Binder design against an Mrr-like N-terminal domain protein

The target is the restriction system protein Mrr-like N-terminal domain-containing protein from Victivallis vadensis.

Target sequence: MSVPDYQQFMLPVLQFAEDGKLHTMSELRTYCYRKMKLSEADLAERLSSGGRTADSRIYWAKAYLIQARALESPRRGTLQITDRGRELLALKKDRLTNKDLERYQEFRDFHSPSRKSSGNKSLPDDLPETAADTANTPEEQMDSILESVNKLLAADLVKKVIEAGDKFLLLSQIL

Starting minibinder: MEEIIKNIEKKLKKFSKQLMSFNYDDDDDDEEEREIYKRFLKKLLKFKKLLDSLKGISKAKKKLEKILKR

This is the structural model for those sequences.
């Protein structure tokens, strides 16, 4: 079992806030761990930055819901559902995604570069982006892109050294 | 190389915009949200440094190619 992607946390986060009361972020994390039945191994998973994967995904889900104005933070360190959040719950879906949030102008303005990914699927040309474009947080997307670019640069450098066998001078001048 | 650089610039702009989705505030009681913001910012700065390095390599490569064509 793996940690759910951040979009899978969107519905639990809204359900947590459904009672209309002010809630803390610690309460949100505890609710999501229980609701999504995260194992000790799931909670032990860490991002390259050292942060807990589950917490990062919960917080990005929350951040996106706030950008859609489905949640608000009327007092420091608290969360509260809005009328838009209630509209999303009224859809009675098993799962909410970014597509559901795109019904709201504020979210579209925030997230619009993502919708133009069709021309972007080849960049940096032929990145493995299928899960990264929809399932990954921005931090996870950045990690994936950095890894892919580094691999492409390493392969390109090796290829150019081989092709320029007699071009030893060229490599020394660049480096 | 120029196409890769251009795509990385677009993603840098997208990620910078997404950084604003966190409510980083000196009075924010949620330490974990603050740490997520700091980690993301640190990676964004690494991403910018990669971009600058790629631009430098691209310029040096073009200059050398012109010299070798003489």
């Amino acid at each position: 079992m793996s940690v759910p992607d951040y979009q899978q946390f969107m519905l639990p986060v809204l359900q947590f806030a459904e009672d209309g009361k002010l809630h803390t972020m610690s309460e949100l994390r505890t609710y999501c761990y229980r609701k999504m039945k995260l194992s000790e191994a799931d909670l032990a998973e860490r991002l390259s930055s050292g942060g807990r994967t589950a917490d990062s995904r919960i917080y990005w889900a929350k951040a996106y819901l706030i950008q859609a104005r489905a949640l608000e933070s009327p007092r420091r360190g608290t969360l509260q559902i809005t009328d838009r959040g209630r509209e999303l719950l009224a859809l009675k879906k098993d799962r909410l995604t970014n597509k559901d949030l795109e019904r709201y102008q504020e979210f579209r303005d925030f997230h619009s570069p993502s919708r133009k990914s069709s021309g972007n699927k080849s960049l940096p040309d032929d990145l493995p982006e299928t899960a990264a474009d929809t399932a990954n947080t921005p931090e996870e997307q950045m990690d994936s892109i950095l890894e892919s670019v580094n691999k492409l640069l390493a392969a390109d450098l090796v290829k150019k050294v081989i092709e320029a066998g007699d071009k030893f001078l060229l490599l020394s001048q660049i480096l | 190389m120029e196409e890769i650089i251009k795509n990385i610039e677009k993603k840098l702009k997208k990620f910078s915009k997404q950084l604003m989705s966190f409510n980083y505030d000196d009075d924010d009681d949620d330490e974990e949200e603050r740490e997520i913001y700091k980690r993301f910012l640190k990676k964004l700065l690494k991403f910018k440094k990669l971009l600058d390095s790629l631009k430098g390599i691209s310029k040096a490569k073009k200059k050398l190619e012109k010299i070798l064509k003489r």

All the structures and binding effects here are computed predictions, and none has been measured.

We begin with D30R/K43M/L44S/F47L, and predicted binding is reduced. The binder's Asp30 gives up a salt bridge to target Arg29 and a hydrogen bond to target Tyr59, while Met43 cannot keep the lysine's salt bridges to target Glu139 and Asp143. Leu47 keeps the phenylalanine's partners, and position 44 hardly participates. The pose shifts, and we cannot single out one swap. The starting design remains the parent sequence.

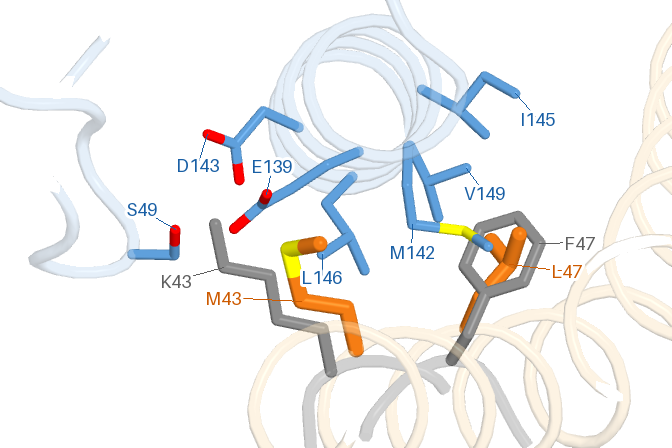
K43M and F47L near target Glu139, Met142, Asp143 and Leu146, with old side chains gray, new ones orange and target residues blue. In every panel, a dashed line is a polar contact in that particular model; only those that persist from model to model count as bonds in the text.

With F15Y/D27E, predicted binding is unchanged. Tyr15, on the binder's first helix, still lies against target Pro138, Gln141 and Met142, trading contact with Ile145 for a hydrogen bond to Gln141. In the binder's loop, Glu27 loses the aspartate's salt bridge to target Arg76. Either these changes are minor or they offset each other.

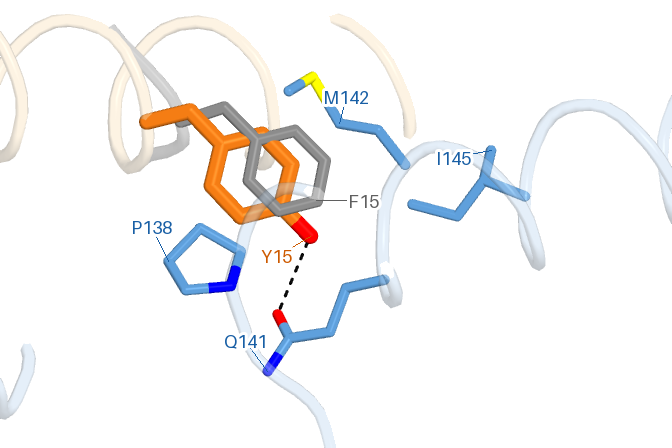
F15Y beside target Pro138, Gln141, Met142 and Ile145.

The variant D27E/L50Q is also predicted to bind about as well as the parent sequence. The loop's bridge to target Arg76 is lost again. On the second helix, Gln50 leaves target Leu146 but touches Val149 and Leu153 and hydrogen-bonds to Asn150, which may explain why a polar side chain fits here.

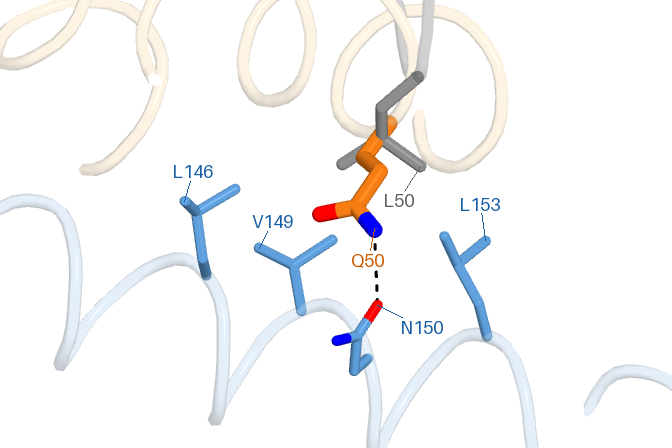
L50Q among target Leu146, Val149, Asn150 and Leu153.

Next comes N7E/I36R/F40I/K61R, predicted to bind more weakly. The binder's Phe40 reaches target Trp60, Pro138, Glu139 and Met142, whereas the smaller isoleucine reaches only Glu139. Arg36 keeps contact with target Tyr59 but brings positive charge near target Arg29. Both plausibly cost more than Arg61 gains by pairing with target Asp156. Glu7 makes no lasting contact.

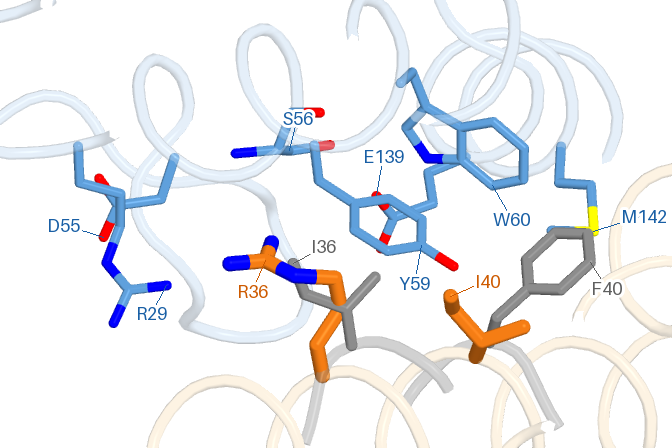
I36R and F40I with target Arg29, Tyr59, Trp60, Glu139 and Met142.

Predicted binding is reduced for F22Q/F40W/L50I/L68F, and the pose moves. Gln22 replaces aromatic packing against target Tyr59 and Trp60 with a hydrogen bond to Tyr59. Ile50 only grazes the leucine's former partners, and position 68 stays off the target. Trp40 keeps most of the phenylalanine's contacts, so the penalty may come from its bulk or from packing lost at 22 and 50.

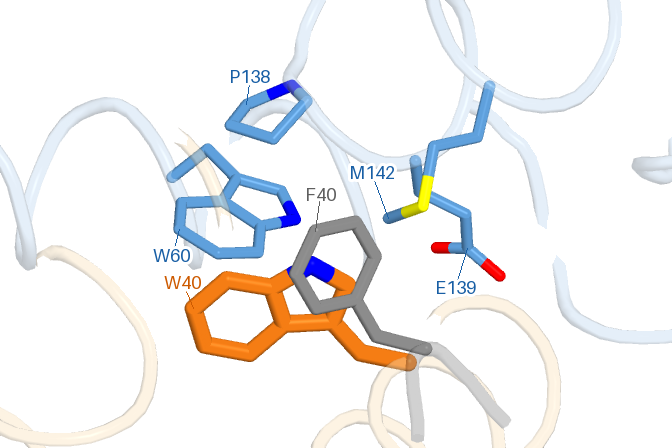
F40W against target Trp60, Pro138, Glu139 and Met142.

K11L/D29R leaves predicted binding unchanged. Leu11 rests on target Ile145 just as the lysine does, suggesting that hydrocarbon is enough for this contact. The binder's loop position 29 only brushes target Arg76 with either charge.

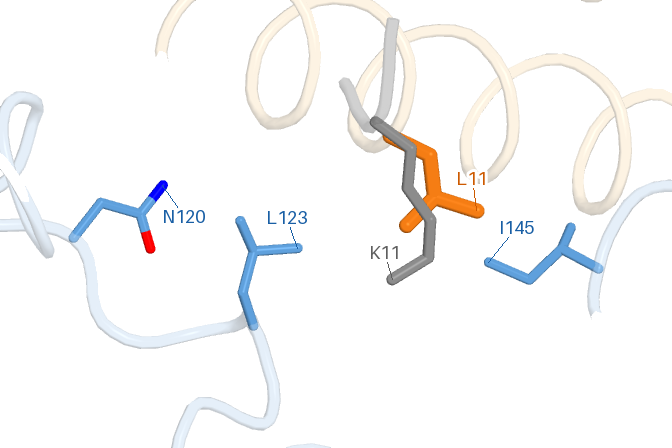
K11L with target Asn120, Leu123 and Ile145.

For D28T/L44M, predicted binding again holds level, although the pose shifts. Thr28, like the aspartate, skims target Arg76 and Gly77. Met44 makes fuller contact with target Met142 than the leucine does, without a net benefit.

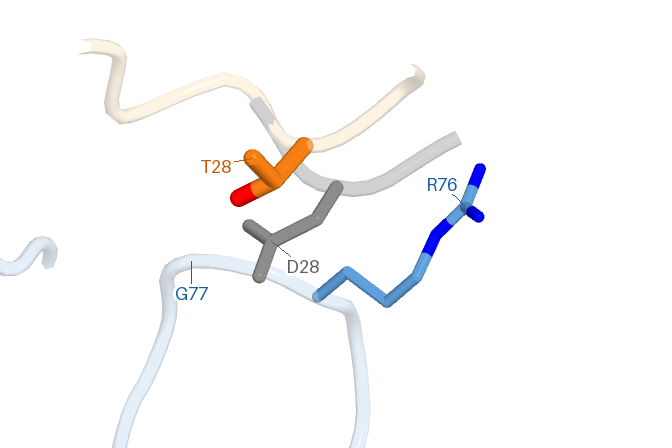
D28T near target Arg76 and Gly77.

D30M/L54K is predicted to bind much more weakly. The complex cannot be modelled reliably, so we can only reason from the old contacts. Methionine removes Asp30's polar links to target Arg29 and Tyr59, and lysine puts a charge where Leu54 meets target Leu153. Either could hurt, though this is the second setback involving Asp30.

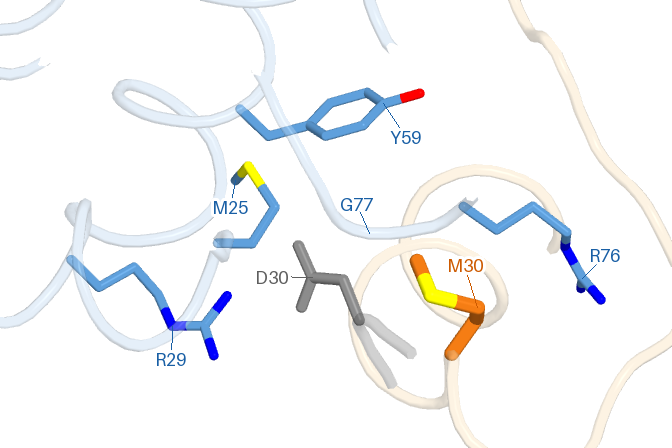
D30M with target Met25, Arg29 and Tyr59.

Now take D29M/K43A, where predicted binding is unchanged. Met29 has no stable partner. Ala43 keeps only target Met142, losing a hydrogen bond to Ser48 and the salt bridges to Glu139 and Asp143. The binder's Lys11 gains links to target Asp133 and Gln141, which may compensate. Those lost bridges therefore look dispensable, and are unlikely to explain the first variant's decline alone.

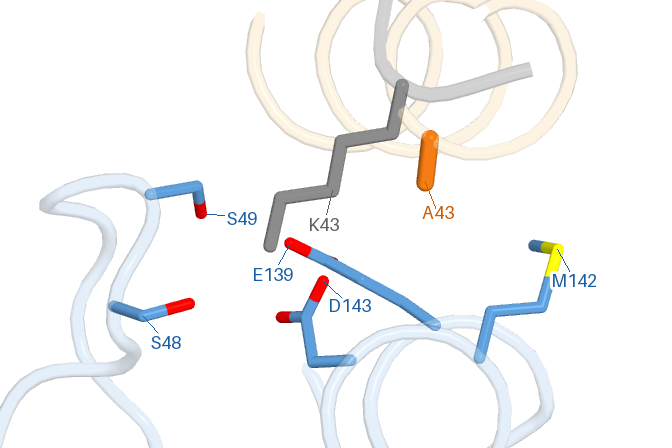
K43A facing target Ser48, Glu139, Met142 and Asp143.

With E32A/F40R, predicted binding is sharply reduced, and no trustworthy pose emerges. Ala32 removes a side chain that touches target Tyr59 but sits near the like-charged Asp55. Arg40 puts a charge into the largely hydrophobic site around target Trp60, Pro138 and Met142. That seems the likelier cause, as every variant replacing Phe40 fares worse, though none changes it alone.

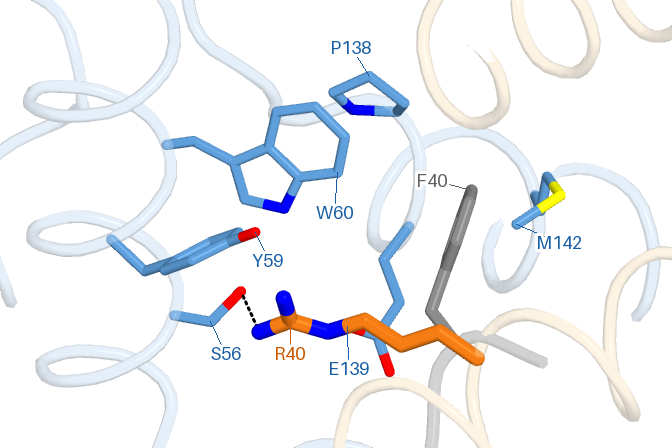
F40R with target Trp60, Pro138, Glu139 and Met142.

F47Y/L68Y makes no appreciable difference to predicted binding. In a shifted pose, Tyr47 keeps target Met142 and Leu146, loses Ile145, and hydrogen-bonds to the backbone of Met142 and Asp143. Satisfying the new hydroxyl may be what makes it tolerable. Tyr68 reaches target Lys167.

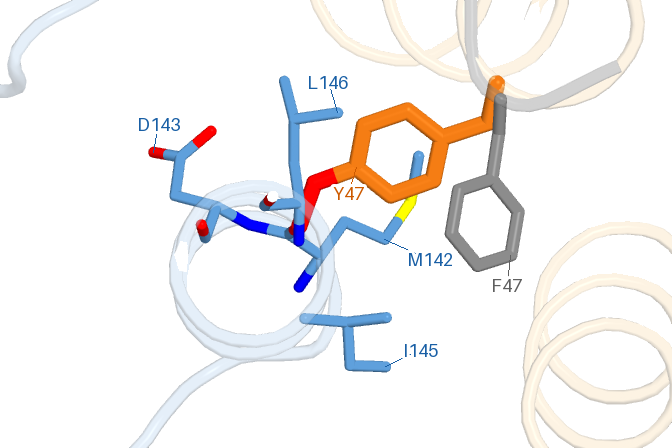
F47Y beside target Met142, Asp143, Ile145 and Leu146.

The variant E3N/K14L/F15V/L68F is predicted to bind more weakly. Asn3 removes a like-charge approach to target Asp125, Leu14 finds target Pro113, and Phe68 grazes target Lys167. But Val15 touches only target Met142, where phenylalanine also covers Pro138, Gln141 and Ile145. Since tyrosine is tolerated here, losing the ring is a reasonable suspect.

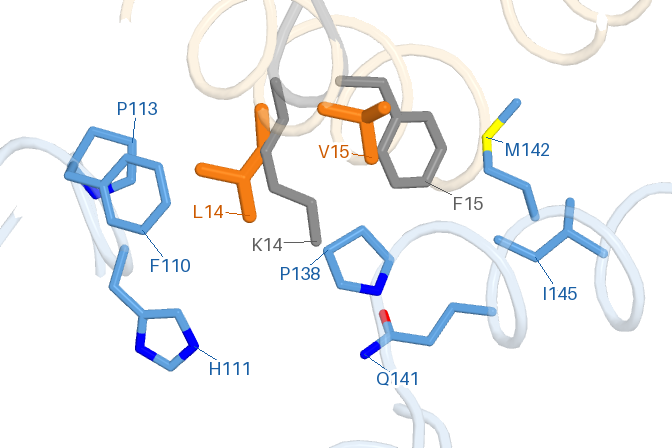
F15V and K14L with target Pro113, Pro138, Gln141, Met142 and Ile145.

Predicted binding is unchanged by K14R/L54M. Arg14 adds a hydrogen bond to target His111, and Met54 moves from target Leu153 to Val149, exchanging one hydrophobic partner for another. None of the swaps so far is carried forward.

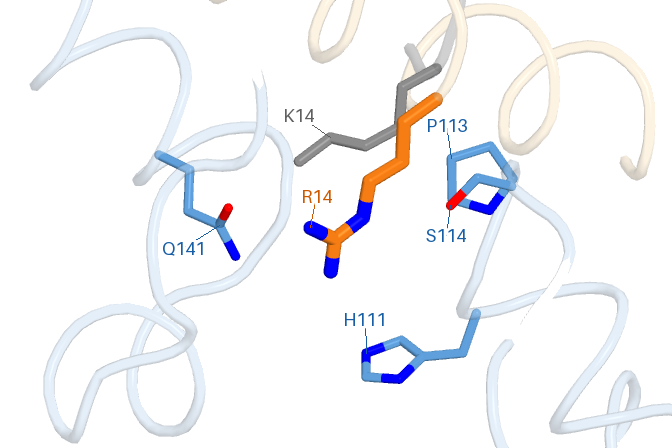
K14R near target His111, Pro113 and Gln141.

I8Y/D29L is predicted to bind much more tightly and becomes the parent sequence. On the first helix, Tyr8 spans target Ile145 and Val149, where isoleucine reaches only Val149. Leu29 makes just glancing contacts, but the pose shifts: the binder's Phe22 gains target Phe110, and its Asp28 forms a backbone hydrogen bond with target Gly77. The larger ring is a plausible source of the gain, although leucine may help reposition the loop, and neither swap is tested alone.

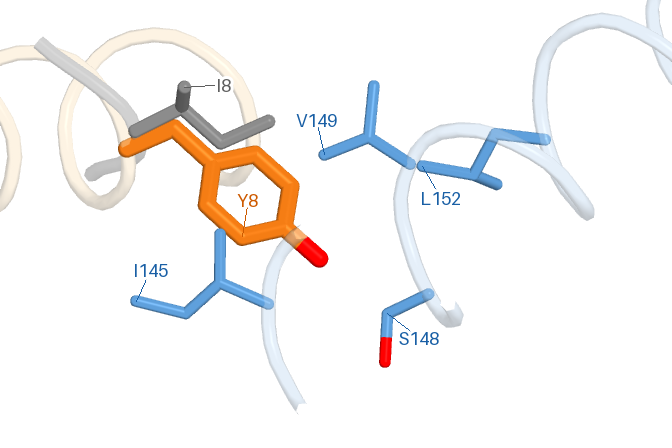
I8Y with target Ile145, Ser148, Val149 and Leu152, the old binder laid onto the new pose.

On this new parent sequence we add N7K/Q18M/S21F/S53E. Predicted binding is improved, and these swaps are kept too. Met18 retains the glutamine's contact with target Phe110 and adds Pro138. Phe21 loses the serine's backbone hydrogen bond to target Gln67 but lies against Asp109 and Phe110. Lys7 has no steady partner and Glu53 loosens contact with target Leu153, so nonpolar packing around Phe110 seems the best explanation. Tyr8 also gains a hydrogen bond to target Ser148.

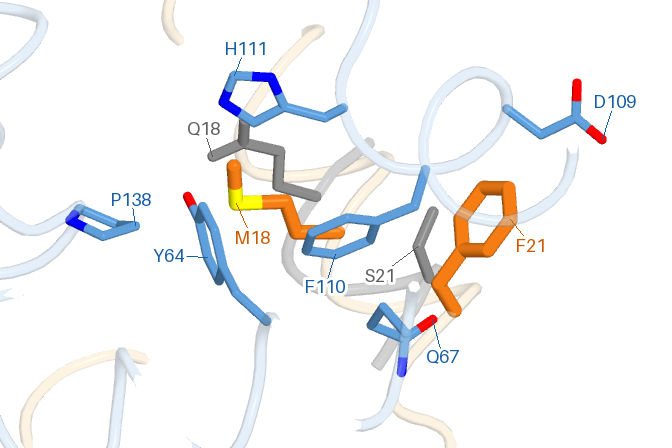
Q18M and S21F around target Gln67, Asp109, Phe110 and Pro138.

The best design overall is therefore N7K/I8Y/Q18M/S21F/D29L/S53E, predicted to bind much more tightly than the start.

Final sequence: MEEIIKKYEKKLKKFSKMLMFFNYDDDDLDEEEREIYKRFLKKLLKFKKLLDELKGISKAKKKLEKILKR

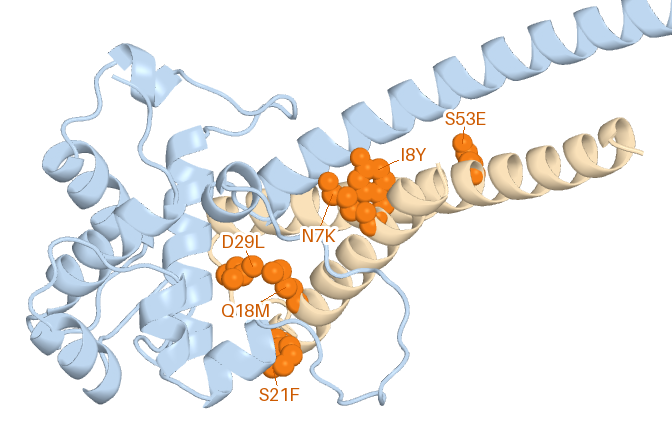
The final complex, with the target pale blue, the binder pale orange and side chains that differ from the start as orange spheres.

So what does this target want? The predictions favor broad hydrophobic coverage of its helical face from Pro138 to Leu153 and of the patch around Trp60 and Phe110. On the binder, that means aromatic rings at 8, 15, 22 and 47, phenylalanine at 40, and large nonpolar side chains at 18 and 21. They also favor keeping Asp30 opposite target Arg29, and Leu29 in the loop, though its own role is unclear. The salt bridges from binder positions 27 and 43 appear less important.

The predictions argue against shrinking the rings at 15 or 40, placing positive charge at 30, 36, 40 or 54, and making position 22 polar. Because every variant combines swaps, these preferences remain inferences, best supported where the pattern repeats, at the binder's Asp30 and Phe40.